CcdB is a bacterial toxin from Enterobacteriaceae that poisons DNA gyrase. The site considered here combines a helix near its C-terminus with neighboring strands and loops, and offers hydrophobic side chains alongside exposed backbone.

The target sequence: MEQYCAYENTGSGKKVFPYLINLQHPVANVLKHILVAPVIEQNQLPDTQPPTKICPVITIAGQTYIVMTHMMAGLPQKELGKRVADLTADRAALRDAIAFLINGY

The starting design, a 63-residue minibinder: SLVDGLTRFADMQVKMNRRFGKTKEETYSIVSSIMINLLILQGGTPEQLEELLKAVKKLVEEN

The binder met the target with two helices. The first lay against the target's Met72, Leu101 and Ile102, while the second supplied most of the interface, reaching from the target's loop around His33 to its C-terminal helix. All structures, and all verdicts on whether binding rose, fell or held steady, were computed rather than measured. Each mutant was made from, and compared with, the best design so far, called the parent.

## Q42E

Gln42, on the binder's second helix, rested against the target's Ala99 and Ile102. Changing it to glutamate was predicted to improve binding. Glu42 kept the Ala99 contact and formed a salt bridge with the target's Arg95, which also gained a hydrogen bond to the backbone of binder Leu41. Placing a negative charge near the arginine probably explained the gain, and this mutant became the parent.

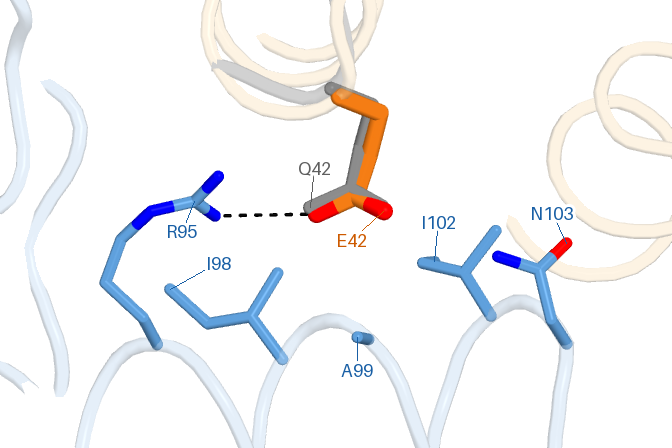
Q42E, with the old side chain in gray, the new one in orange, and target residues including Arg95, Ala99 and Ile102 in blue. Here and below, any dashes link polar atoms that lie close in one sampled model; some don't hold up in repeat predictions, and the text doesn't count them.

## L41N

The binder's Leu41, which touched the target's His25 in addition to its backbone bond to Arg95, was changed to asparagine. The predicted effect was negative. Asn41 stayed against His25 and hydrogen-bonded to the target's Gln3 and Leu23 backbone, while binder Glu42 lost contact with Ala99. Polar groups must shed water to enter an interface, and the new bonds may not have repaid that cost.

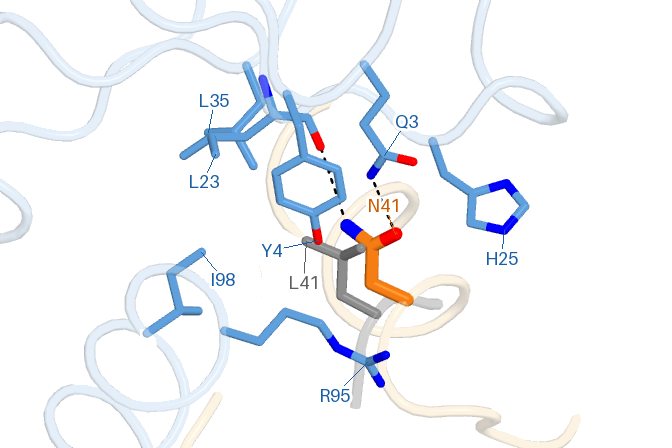
L41N near the target's Gln3, Leu23, His25 and Arg95.

## I34V

Ile34, in the middle of the second helix, sat against the target's strand residues Leu35, Ala73 and Gly74. Trimming it to valine had a large positive predicted effect. Val34 touched only Leu35, and binder Ile30 now reached Gly74, although binder Arg8 lost its hydrogen bond to the target's Ile102 backbone. Removing one carbon may have let the helix settle more comfortably against the strands. The change was carried forward with Q42E.

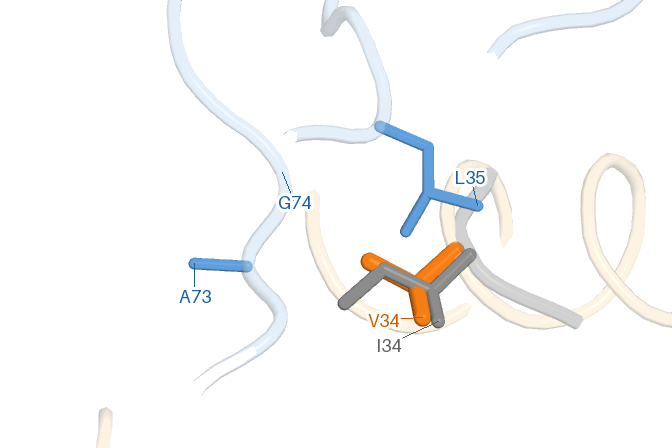
I34V facing the target's Leu35, Ala73 and Gly74.

## L41Q

In the new parent, Leu41's only steady contact was its backbone bond to the target's Arg95. Glutamine here was predicted to impair binding severely. Gln41 touched the target's His25 and bonded to its Leu23 backbone, but the Arg95 bond was gone. Elsewhere some contacts formed, while binder Phe9 parted from the target's Ile102. As with asparagine, an amide seemed a poor substitute for a hydrophobic side chain.

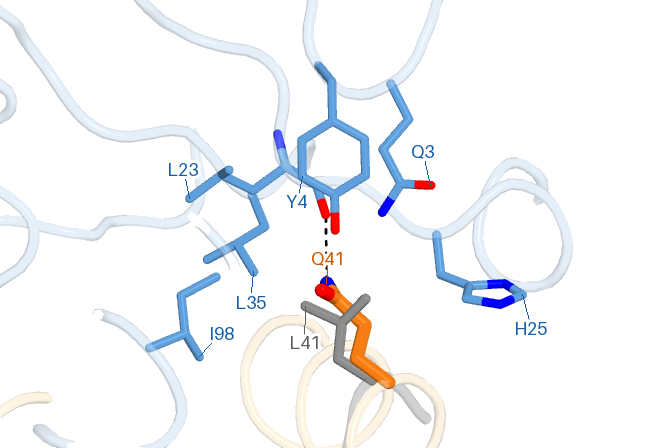
L41Q among the target's Gln3, Leu23 and His25.

## L6K

Leu6, on the first helix, leaned on the target's Ile102. Replacing it with lysine left predicted binding about the same, so the parent was retained. Lys6 only grazed Ile102, and binder Leu38 lost contact with the target's Leu35. Close packing at position 6 apparently contributed little.

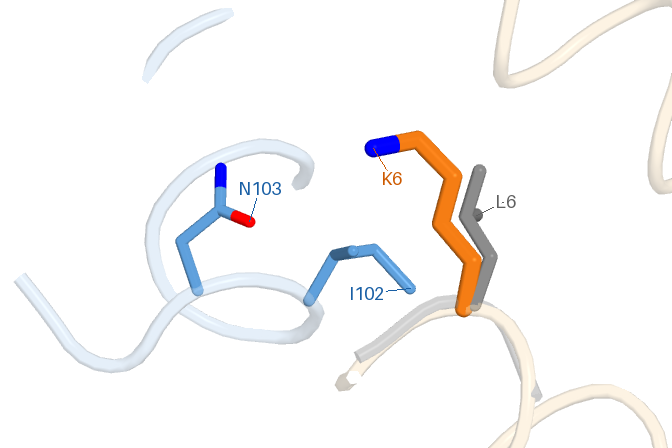
L6K beside the target's Ile102 and Asn103.

## G5M

The binder's Gly5, which scarcely reached the target's Ile102, became methionine. This change was predicted to impair binding. Met5 lay against the target's Ile102 and Asn103, but binder Phe9 lost its contact with Leu101. The added bulk may have nudged the first helix away from more useful packing.

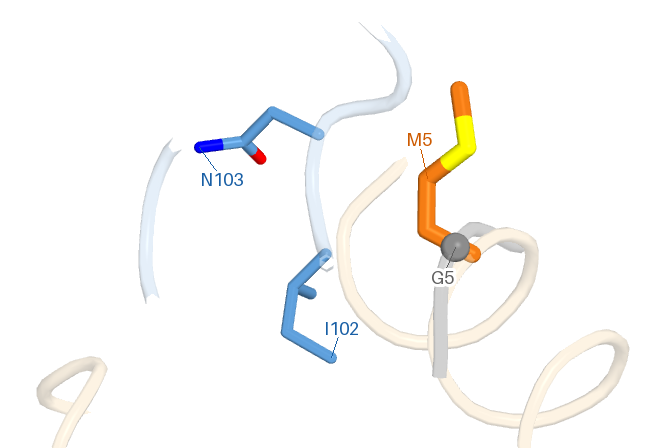
G5M with the target's Ile102 and Asn103.

## I36V

Ile36 on the second helix contacted Leu31 in a target loop. When it was shortened to valine, the predicted effect was negative. Val36 still touched Leu31, so the contacts offered no clear explanation, though the smaller side chain may have buried less hydrophobic surface.

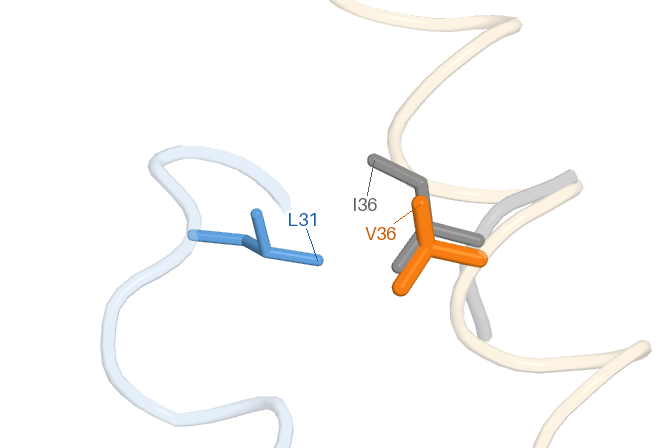
I36V next to the target's Leu31.

## L41W

This mutant put tryptophan in place of Leu41, whose backbone bonded to the target's Arg95. The predicted effect was strongly negative. The binder could no longer be placed reliably on the target, leaving no contacts to interpret. The double ring was plausibly too large for the space.

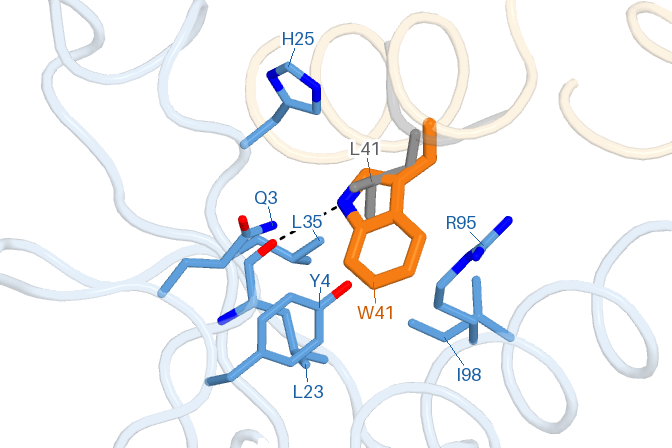
L41W with the target's Tyr4, His25, Arg95 and Ile98.

## E42W

Glu42, whose steady contact in this parent was the target's Ala99, was changed to tryptophan. The mutant was predicted to bind far more weakly, and its position on the target was uncertain. Losing the charge near the target's Arg95, crowding the C-terminal helix, or both could have been responsible.

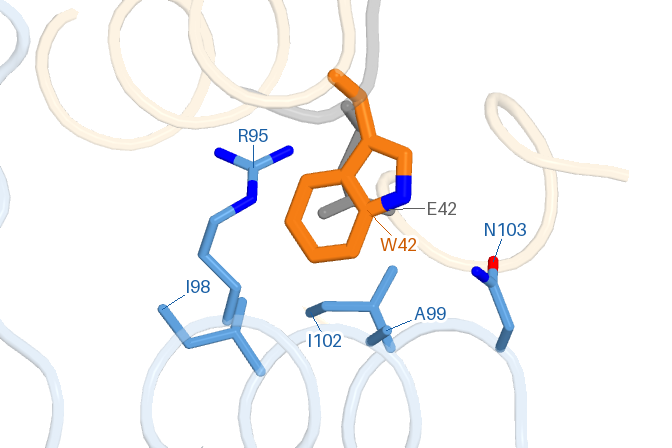
E42W alongside the target's Arg95, Ala99 and Ile102.

## S33Q

Ser33 on the second helix only brushed the target's Leu31 and His33. Lengthening it to glutamine was predicted to impair binding greatly. Gln33 pressed against Leu31 and hydrogen-bonded to the target's backbone at Lys32 and His33, but binder Val34 lost its contact with Leu35. Accommodating the long side chain may have lifted the helix off the strands.

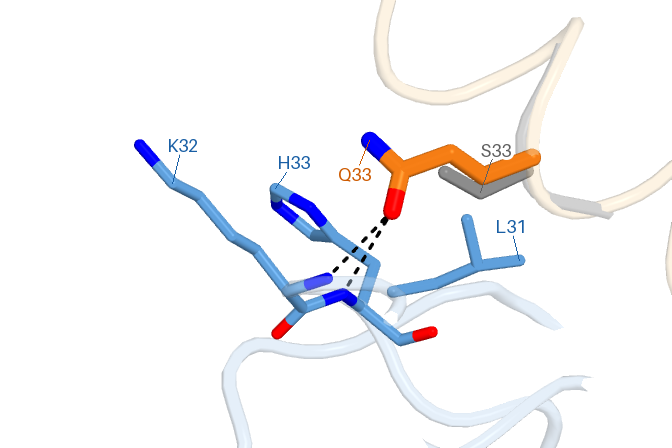
S33Q at the target's Leu31, Lys32 and His33.

## V34Y

The binder's Val34, which rested on the target's Leu35, was replaced by tyrosine. A large negative effect was predicted, and no trustworthy arrangement of the complex emerged. Since even isoleucine had done worse than valine, an aromatic ring probably could not fit between the helix and the target's strands.

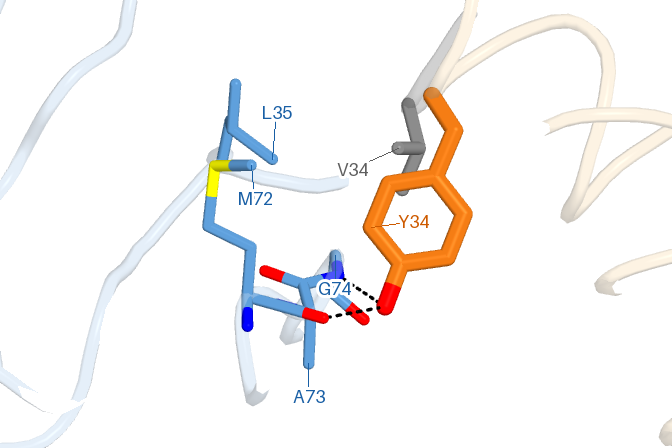
V34Y opposite the target's Leu35, Met72, Ala73 and Gly74.

## V34A

The same valine, in contact with the target's Leu35, was cut back to alanine. This was predicted to impair binding sharply, again without a dependable model of the complex. Alanine probably left too little side chain to meet Leu35. Together with isoleucine and tyrosine, it suggested a narrow size window at position 34.

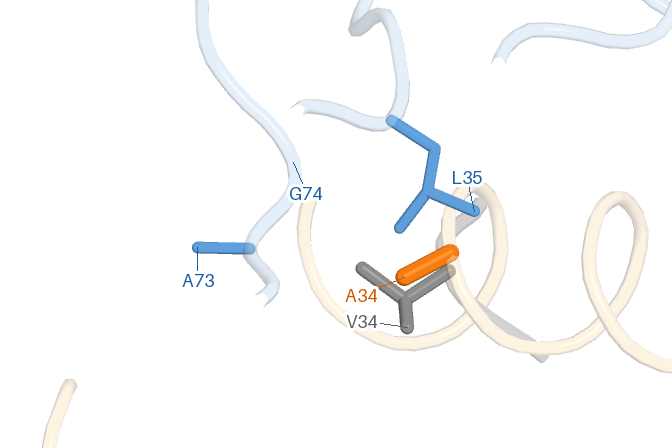
V34A with the target's Leu35, Ala73 and Gly74.

## I30T

Ile30, early in the second helix, lay against the target's His33 and Gly74. With threonine there, the predicted effect was strongly negative. Thr30 lost His33 and hardly reached Gly74. Contacts also shifted across the interface, with binder Val34, Leu38 and Ile40 gaining partners and Phe9 and Glu42 losing them. The larger, nonpolar isoleucine likely helped hold this end of the helix in place.

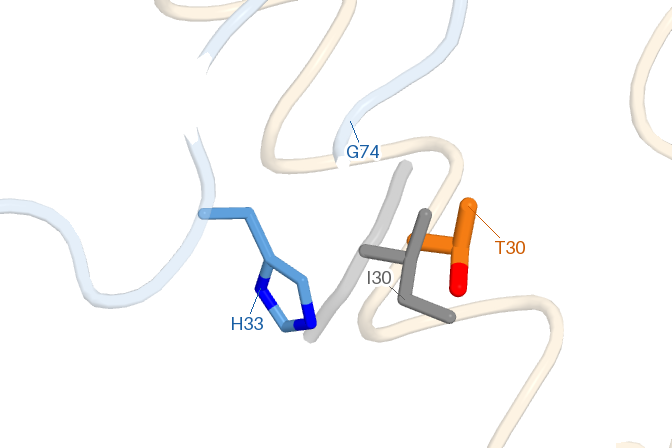
I30T near the target's His33 and Gly74.

## F9L

Phe9 on the first helix spanned the target's Met72, Leu101 and Ile102. A change to leucine was predicted to impair binding. Leu9 retained only Ile102, and new contacts from binder Ile40 and Glu42 evidently did not compensate. The broad aromatic ring seemed to bridge a hydrophobic patch that leucine could not cover.

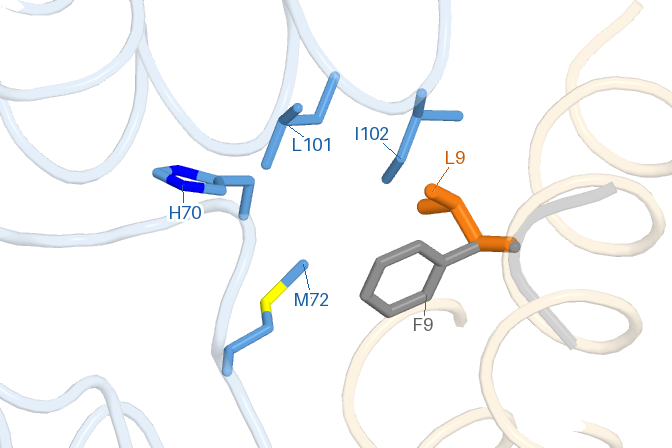
F9L among the target's Met72, Leu101 and Ile102.

## S33D

The binder's Ser33, in light contact with the target's Leu31 and His33, was changed to aspartate. The predicted effect was large and positive. Asp33 nestled against both residues and hydrogen-bonded to the target's backbone at Lys32 and His33, as well as to the His33 side chain.

Glutamine had also bonded to that backbone, so those bonds alone could not explain the gain. Aspartate is shorter and negatively charged, and may have met the loop's hydrogen-bond donors without displacing the helix. This mutant became the parent.

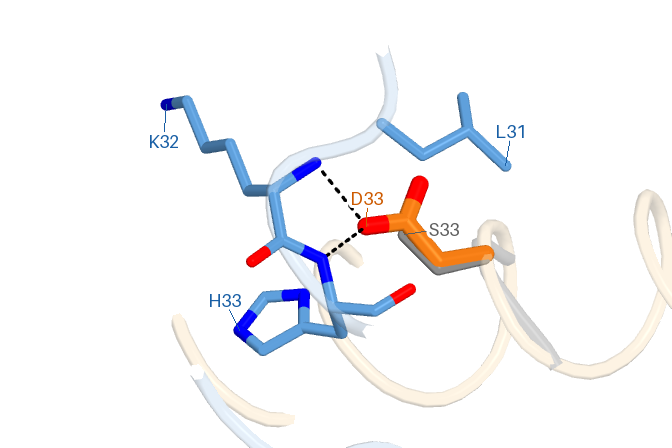
S33D beside the target's Leu31, Lys32 and His33.

## L38A

Leu38 on the second helix touched the target's Leu35 and Met72. Reducing it to alanine had a negative predicted effect. Ala38 lost both partners and merely skimmed the target's Ile102, which lost contact with binder Phe9 and gained it with Glu42. The change probably left a gap in the hydrophobic center of the interface.

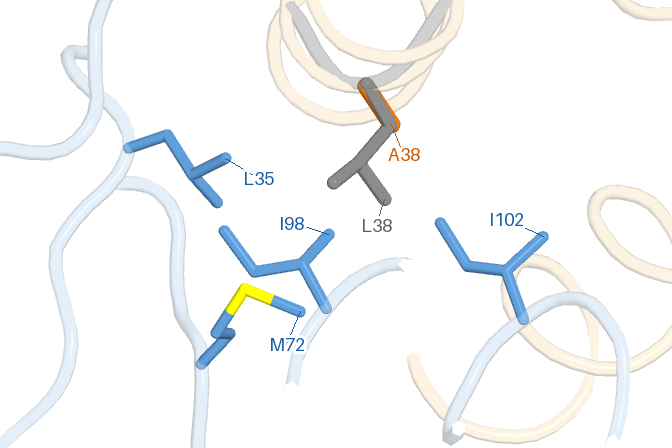
L38A facing the target's Leu35, Met72 and Ile102.

## S29T

The binder's Ser29, just within reach of the target's Lys32 and His33, became threonine. The predicted effect was neutral, and the parent stayed. Thr29 made fuller contact with His33, but a little extra packing at this edge of the interface seemed to matter little.

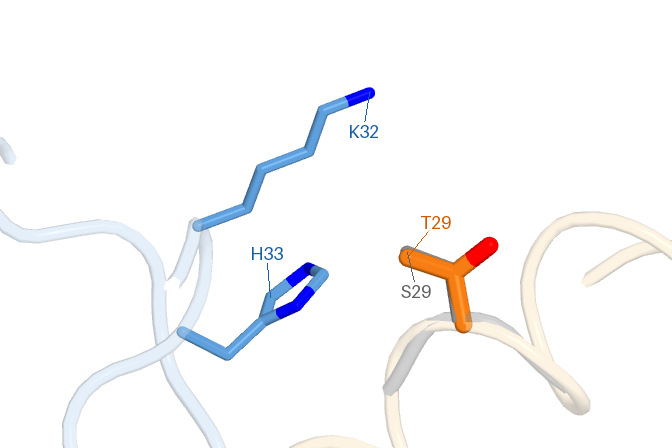
S29T next to the target's Lys32 and His33.

## L41A

Leu41, still bonded through its backbone to the target's Arg95, was changed to alanine. This was predicted to impair binding. Ala41 made no lasting contact with the target. Since alanine has the same backbone groups, the leucine side chain may have helped position them or shielded nearby hydrophobic surface.

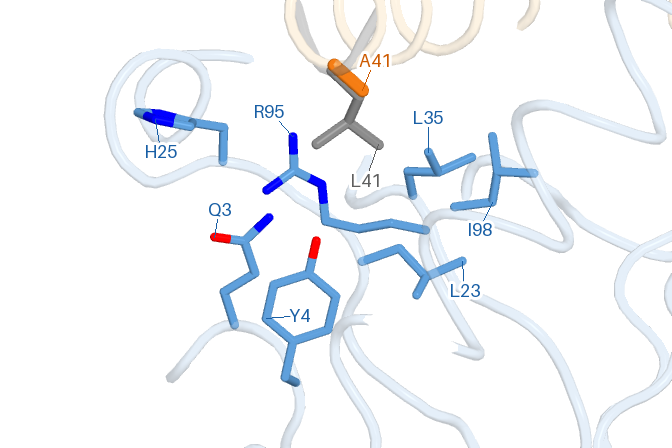
L41A with the target's Leu23, His25, Arg95 and Ile98.

## The resulting design

The best design overall was S33D/I34V/Q42E, which was predicted to bind far better than the starting design and had a confidently modelled interface.

Its sequence: SLVDGLTRFADMQVKMNRRFGKTKEETYSIVSDVMINLLILEGGTPEQLEELLKAVKKLVEEN

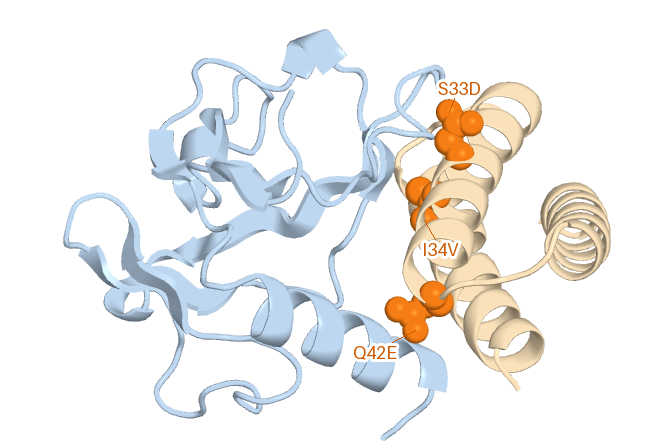
The whole final complex, with the target in pale blue, the binder in pale orange and the side chains of S33D/I34V/Q42E as orange spheres.

## What CcdB wants from a binder

The predictions favored a closely fitted hydrophobic interface. On the binder, that meant an aromatic ring at position 9 for the target's Met72, Leu101 and Ile102, leucine at 38 for Leu35 and Met72, isoleucine at 30 for His33 and Gly74, and isoleucine at 36 for Leu31. Position 34 did best with valine, ahead of both larger and smaller residues. Leucine at 41 outperformed every replacement tried, although its contacts did not fully explain why.

Around that center, the predictions favored two acidic residues: a short aspartate at 33 for the target's Lys32–His33 loop, and glutamate at 42 near its Arg95, though the salt bridge first seen there did not persist in the final model. The binder's Gln13 and Asn37 hydrogen-bonded to the target's Met72 backbone and Gln24, respectively, and its Ile40 touched His25, but these were never varied. Binder positions 6 and 29 each tolerated the one change tried.

The changes to avoid, by these predictions, were added bulk at binder positions 5, 34, 41 and 42, amides at 33 and 41, and smaller side chains at the main hydrophobic positions. Several disfavored mutants gained hydrogen bonds or packing, so a new contact is best judged together with what it disturbs elsewhere.